# Mutations in a minibinder against the lactose-specific IIa component

The target was the lactose-specific IIa component of the PTS system from Bacillota.

Target sequence: MTKEDVQMLAFQMISLAGNAMDCFYNSLLEKQQGNQQQSDELFEEGEKNLNECHQIQTNLIQEETRGGELPYSLIMTHAQDHFTNALNWKMMVKLLMNDKT

Starting binder sequence: NNSSSGSPAGGRALEIRYAAQSFALATRAIFAHLPQYVSPEIIKLMEETKTSDDPIEAARKLYEKLKSIGSDEKLFQMALEIVEKMLKDLEALQ

The predicted pose of the binder on its target:
Amino acid sequence: MTKEDVQMLAFQMISLAGNAMDCFYNSLLEKQQGNQQQSDELFEEGEKNLNECHQIQTNLIQEETRGGELPYSLIMTHAQDHFTNALNWKMMVKLLMNDKT
Amino acid sequence: NNSSSGSPAGGRALEIRYAAQSFALATRAIFAHLPQYVSPEIIKLMEETKTSDDPIEAARKLYEKLKSIGSDEKLFQMALEIVEKMLKDLEALQ
């Protein structure tokens, strides 16, 4: 892979993770307003974006495991941070949505 | 007939609203790595995309303003390509 290939994947991951976090946040807001169907649809859209982001990371791991070289890019390091943040948002929102008294 | 023009228009308008907010936030997240291109006007257009009565038109204005910067930097061109793709996805919701 070239450094440009890695940087393009990084921007794709950033956009997917950002979209996922926004979807999870808005899913929680819709649930709090009693709009369960809209909440479910937003959560599923968030999961779709997060899964696409995860697939990019999985493909990178497979490339490295096959002995391919992955050029270093600081933008890709930040993209992995965005992915981790999106995973944390999903977990937090899911916990808050399942908090029943 | 307002109902026909609104098919599931209430849900579609809300879907477009959320998609435009996601567009603006993702664009901001990408360009946080390219802060030299983020002017006060760009910031204002990002906020307008989140709040506008016509979110797709606001998103187009944001994209066109970014494109008008005209940088030859490869990272800028890659970022702009992602924003363009996101805009096309948003427009497809119309």

All structures and binding outcomes described here were computed predictions, not laboratory measurements.

## Step 1: L to F at position 75

With L to F at position 75, the binder's predicted engagement with the target faded sharply. In the starting design, L75 on helix 4 had rested against target Q7, F11 and I75. The variant could not be placed reliably on the target, so its contacts were unknown. A rigid phenylalanine ring may have been too bulky for a space that suited leucine. The starting design remained the running best.

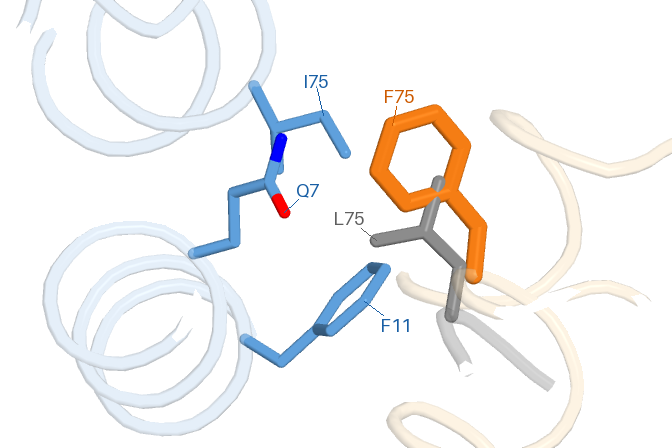
L to F at position 75, with the old side chain in gray, the new one in orange, and target Q7, F11 and I75 in blue. Only one of the repeated predictions is pictured each time, with dashes for its possible hydrogen bonds; the text counts only contacts that most of the models share.

## Step 2: M to F at position 78

According to the prediction, M to F at position 78 made the binder worse at holding the target. M78, on helix 4, had lain across target E4, Q7, M8 and F11, and the variant again gave no trustworthy bound structure. Methionine can bend to follow an uneven surface, which a flat ring perhaps could not do here. The mutation was dropped.

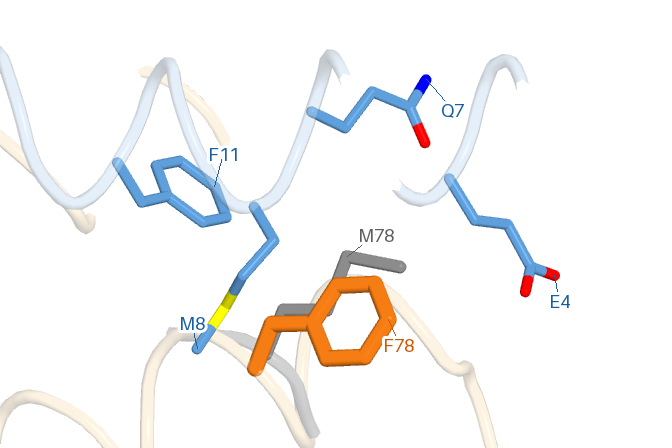
M to F at position 78, shown with target E4, Q7, M8 and F11.

## Step 3: E to R at position 15

Predicted binding with E to R at position 15 far surpassed that of the running best. E15, on helix 1, had made no lasting contact, whereas R15 formed a salt bridge with target E45. Further along the helix, binder S22 gained a hydrogen bond to target N19 and lost a backbone hydrogen bond to target D22.

Reversing the charge probably replaced repulsion near an acidic target residue with attraction. This variant became the running best.

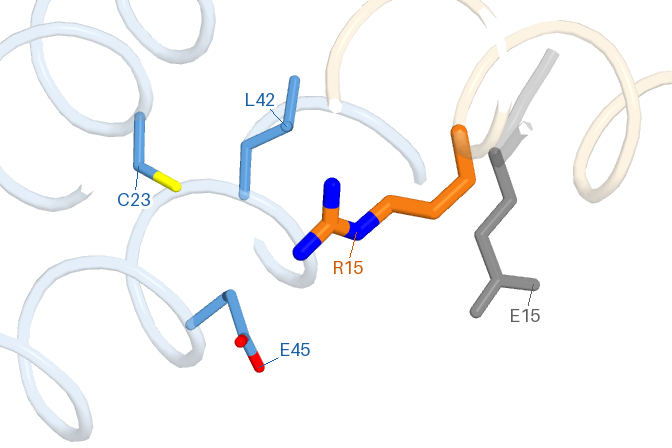
E to R at position 15, shown with target C23, L42 and E45.

## Step 4: H to M at position 33

What H to M at position 33 did was greatly reduce predicted binding. In the running best, H33 on helix 1 sat against target F11, I75 and H78 and hydrogen-bonded to that histidine. M33 still touched F11 and H78 but lost the bond and the I75 contact. Elsewhere, binder R15 lost its salt bridge and binder S22 its bond to target N19, while binder M78 reached target Q7.

Histidine offers both a flat face and polar ring nitrogens, a combination methionine apparently could not replace. H33 was retained.

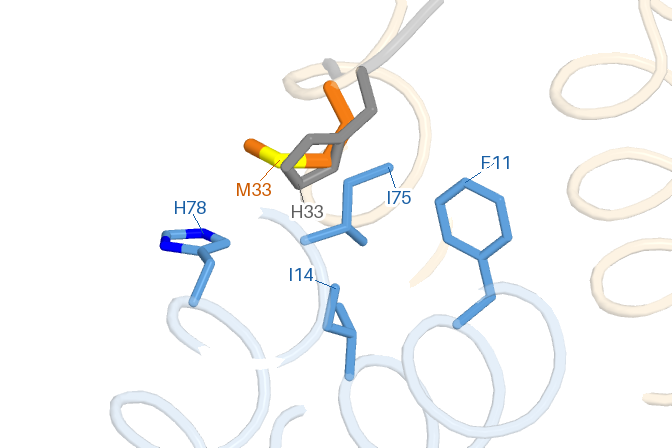
H to M at position 33, shown with target F11, I14, I75 and H78.

## Step 5: I to V at position 82

Taken on its own, I to V at position 82 appeared to favor binding in the prediction. I82, on helix 4, had leaned on target M8 and Q12, while V82 met target F11 instead. Valine is branched like isoleucine but has one carbon fewer, which may have let the helix settle more comfortably against the aromatic ring. V82 joined R15 in the running best.

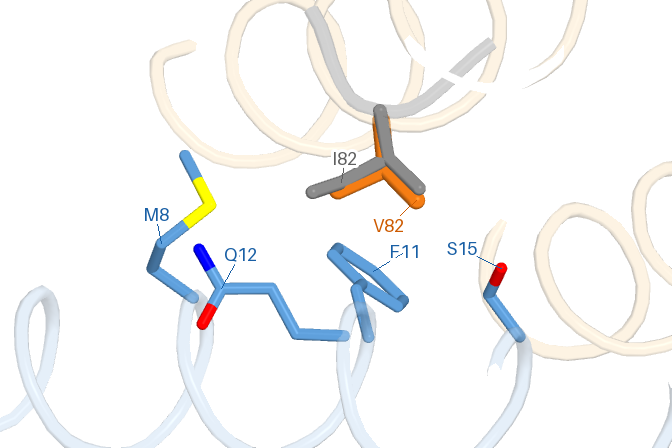
I to V at position 82, shown with target M8, F11, Q12 and S15.

## Step 6: M to E at position 86

Put simply, M to E at position 86 was predicted to make the binder stick much less tightly. M86, on helix 4, had rested on target S15. E86 kept that contact and added hydrogen bonds to target S15 and N19, while binder S22 went from hydrogen-bonding with N19 to simply touching it.

A carboxylate is costly to pull out of water, and bonds to neutral partners may not have repaid that cost. More hydrogen bonds did not mean a better design, and M86 stayed.

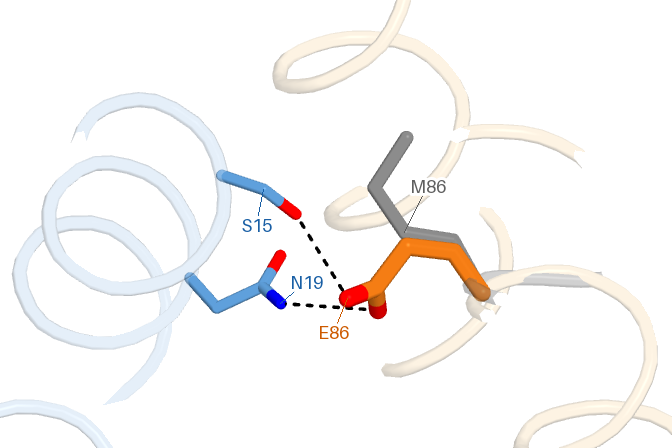
M to E at position 86, shown with target S15 and N19.

## Step 7: L to K at position 14

With L to K at position 14, modelled engagement with the target remained steady. L14, on helix 1, had touched target Q38. K14 instead lay against target E30, formed a salt bridge with it and hydrogen-bonded to target Q33. Water competes for such polar partners, so the new interactions may have been worth no more than the packing they replaced. The running best kept L14.

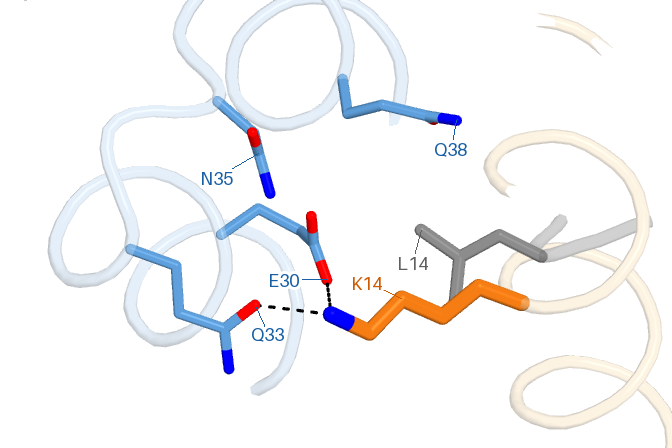
L to K at position 14, shown with target E30, Q33, N35 and Q38.

## Step 8: M to A at position 78

According to the prediction, M to A at position 78 weakened the binder's hold on the target. In the running best, M78 reached from helix 4 to target E4, M8 and F11. Alanine preserved the contacts with M8 and F11 but fell short of E4. Since phenylalanine had also fared worse, the position seemed to need both length and flexibility. M78 was retained.

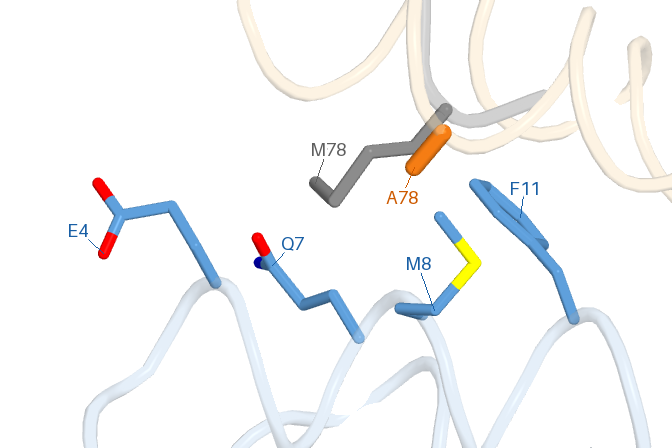
M to A at position 78, shown with target E4, Q7, M8 and F11.

## Step 9: E to W at position 81

Computed binding with E to W at position 81 resembled that of the running best. E81, on helix 4, had lain against target M8, and tryptophan extended the contact to target Q12. A large ring tends to pay off when it fills a hollow, and here it may only have lain along the edge of the interface. The mutation was not carried forward.

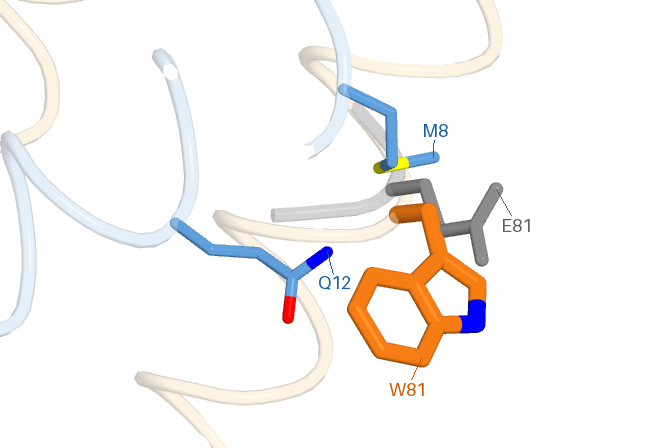
E to W at position 81, shown with target M8 and Q12.

## Step 10: G to S at position 11

What G to S at position 11 did, basically, was leave predicted binding as it was. G11, on helix 1, had only grazed target Q38, whereas serine formed a hydrogen bond with it. Both partners could bond to water when apart, so the net gain was probably small. The running best was unchanged.

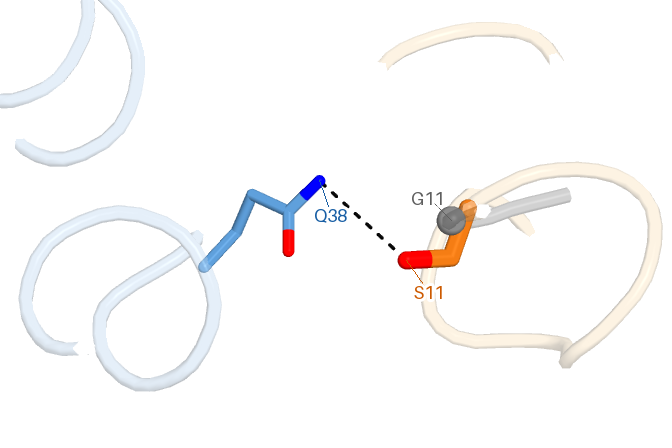
G to S at position 11, shown with target Q38.

## Step 11: G to R at position 11 and L to N at position 25

Taken together, G to R at position 11 and L to N at position 25 appeared to favor binding in the prediction. Both lay on helix 1, where G11 had scarcely reached target Q38 and L25 had only brushed target D22. R11 now rested against Q38, and N25 hydrogen-bonded to D22. Binder S22 lost its bond to target N19.

Arginine offered reach that glycine lacked, and an amide plausibly suited an aspartate better than leucine did. Neither mutation was tested alone, so the credit could not be divided. Both entered the running best.

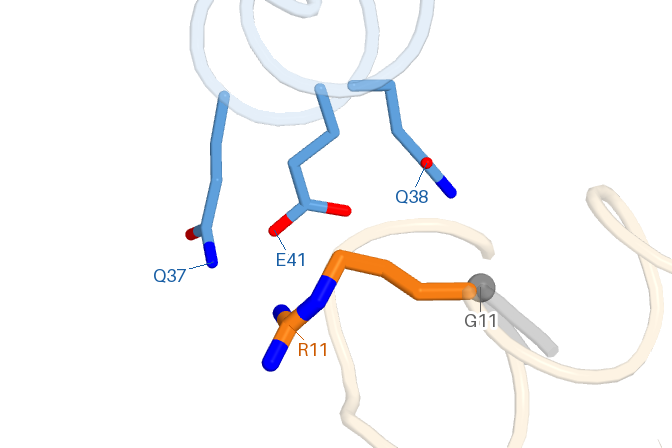
G to R at position 11, shown with target Q37, Q38 and E41.

## Step 12: E to S at position 81

Put simply, E to S at position 81 was expected to leave the binder sticking about as before. The short serine on helix 4 gave up most of glutamate's contact with target M8, and binder S22 regained its hydrogen bond to target N19. With both tryptophan and serine tolerated, position 81 seemed to contribute little. E81 stayed.

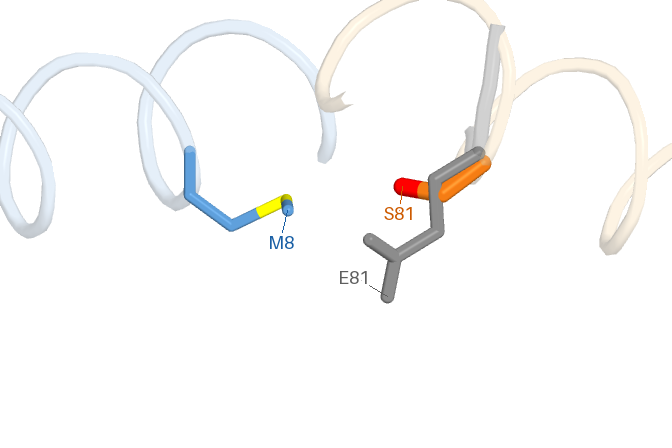
E to S at position 81, shown with target M8.

## Step 13: A to I at position 79

With A to I at position 79, predicted engagement with the target fell steeply. Both side chains met target F11 from helix 4, and the losses appeared on helix 1. Binder H33 no longer touched or hydrogen-bonded to target H78, and binder R11 came away from target Q38.

The larger, branched side chain may have acted as a wedge, shifting the binder enough to disturb distant contacts. A small residue at an interface need not signal spare room. A79 was retained.

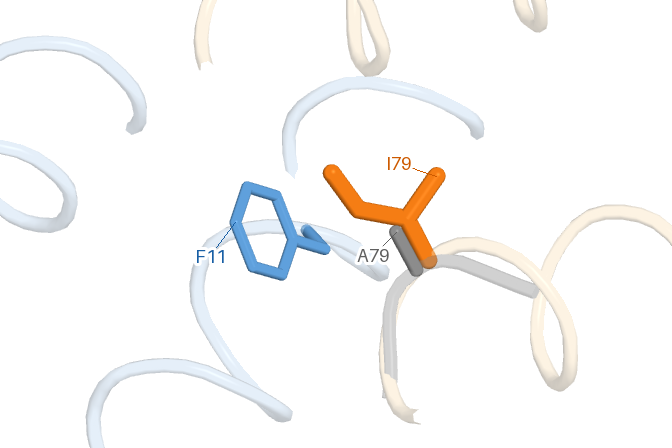
A to I at position 79, shown with target F11.

## Step 14: S to A at position 22

According to the prediction, S to A at position 22 made the binder no better or worse at holding the target. S22, on helix 1, had sat against target N19 and D22 and hydrogen-bonded to D22. Alanine kept the packing without the bond, suggesting that the hydroxyl was dispensable. The running best kept S22.

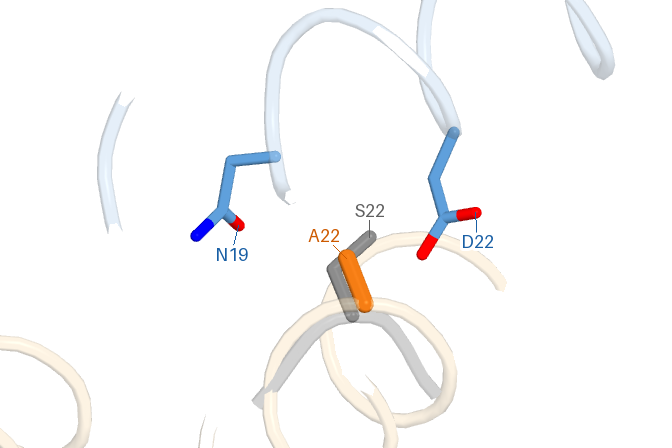
S to A at position 22, shown with target N19 and D22.

## Step 15: R to L at position 15

Predicted binding with R to L at position 15 trailed that of the running best. By this stage R15, on helix 1, made only glancing contact with target E45, while leucine settled against target L42. The contacts alone therefore did not explain the decline. Attraction between charges acts at a distance, however, which could account for arginine outperforming both glutamate and leucine. R15 stayed.

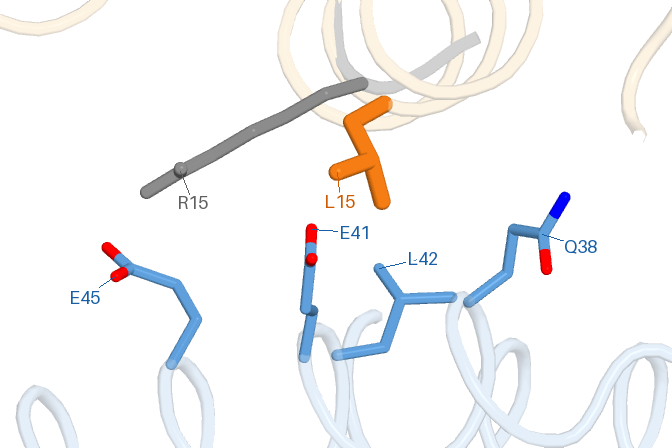
R to L at position 15, shown with target Q38, E41, L42 and E45.

## Step 16: V to A at position 82

What V to A at position 82 did was reduce computed binding. V82, on helix 4, had rested on target F11, which alanine hardly reached. Binder H33 also lost contact with F11, and binder K74 lost its packing against target E4, although binder S22 regained its bond to target N19. Valine had now outranked both a larger and a smaller side chain, suggesting a narrow size preference. V82 was retained.

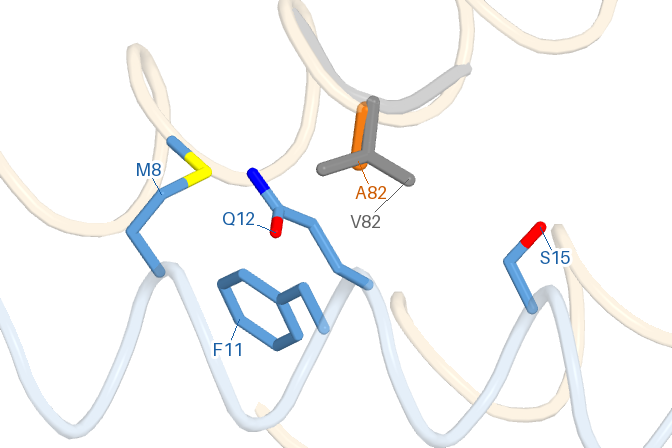
V to A at position 82, shown with target M8, F11, Q12 and S15.

## Step 17: K to R at position 74

Taken on its own, K to R at position 74 appeared neutral for predicted binding. From helix 4, lysine and arginine each lay against target E4 and formed a salt bridge with it. Either long, positively charged side chain seemed adequate, and the running best kept K74.

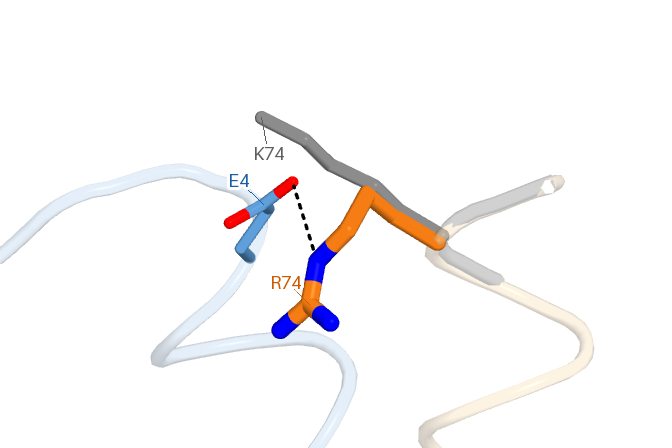
K to R at position 74, shown with target E4.

## The best design and what the predictions favored

The overall best was the design from step 11. It carried G to R at position 11, E to R at position 15, L to N at position 25 and I to V at position 82. It ranked far above the start, and its interface was predicted with confidence.

Final binder sequence: NNSSSGSPAGRRALRIRYAAQSFANATRAIFAHLPQYVSPEIIKLMEETKTSDDPIEAARKLYEKLKSIGSDEKLFQMALEVVEKMLKDLEALQ

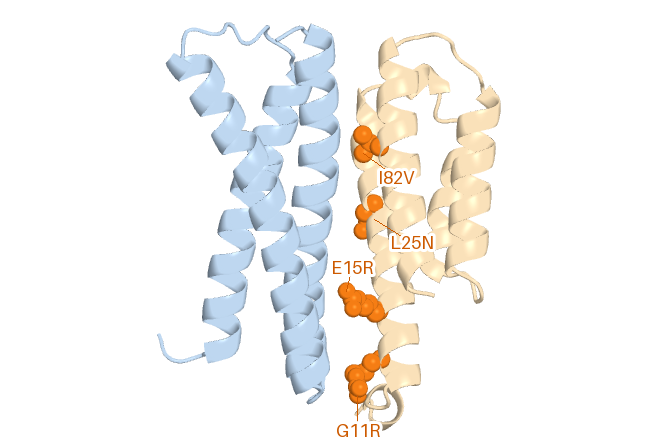
The whole final complex, with the target in pale blue, the binder in pale orange and the side chains that differ from the start as orange spheres.

The predictions favored closely fitted nonpolar side chains around target M8 and F11. On binder helix 4, that meant leucine at 75, flexible methionine at 78, small alanine at 79 and mid-sized valine at 82, with uncharged methionine at 86 beside target S15. On helix 1, they favored histidine at 33, able to hydrogen-bond to target H78, and a positive charge at 15 near target E45. Binder R11 and N25 were favored as a pair. Binder Y18, A26 and I30 also lined the interface but were never varied.

There was more freedom at binder positions 14, 22 and 81, and position 74 accepted either lysine or arginine. The changes to avoid, by these predictions, were phenylalanine at 75 or 78, added bulk at 79 or 82, trimming 78 or 82 to alanine, methionine at 33, leucine at 15, and a negative charge at 15 or 86.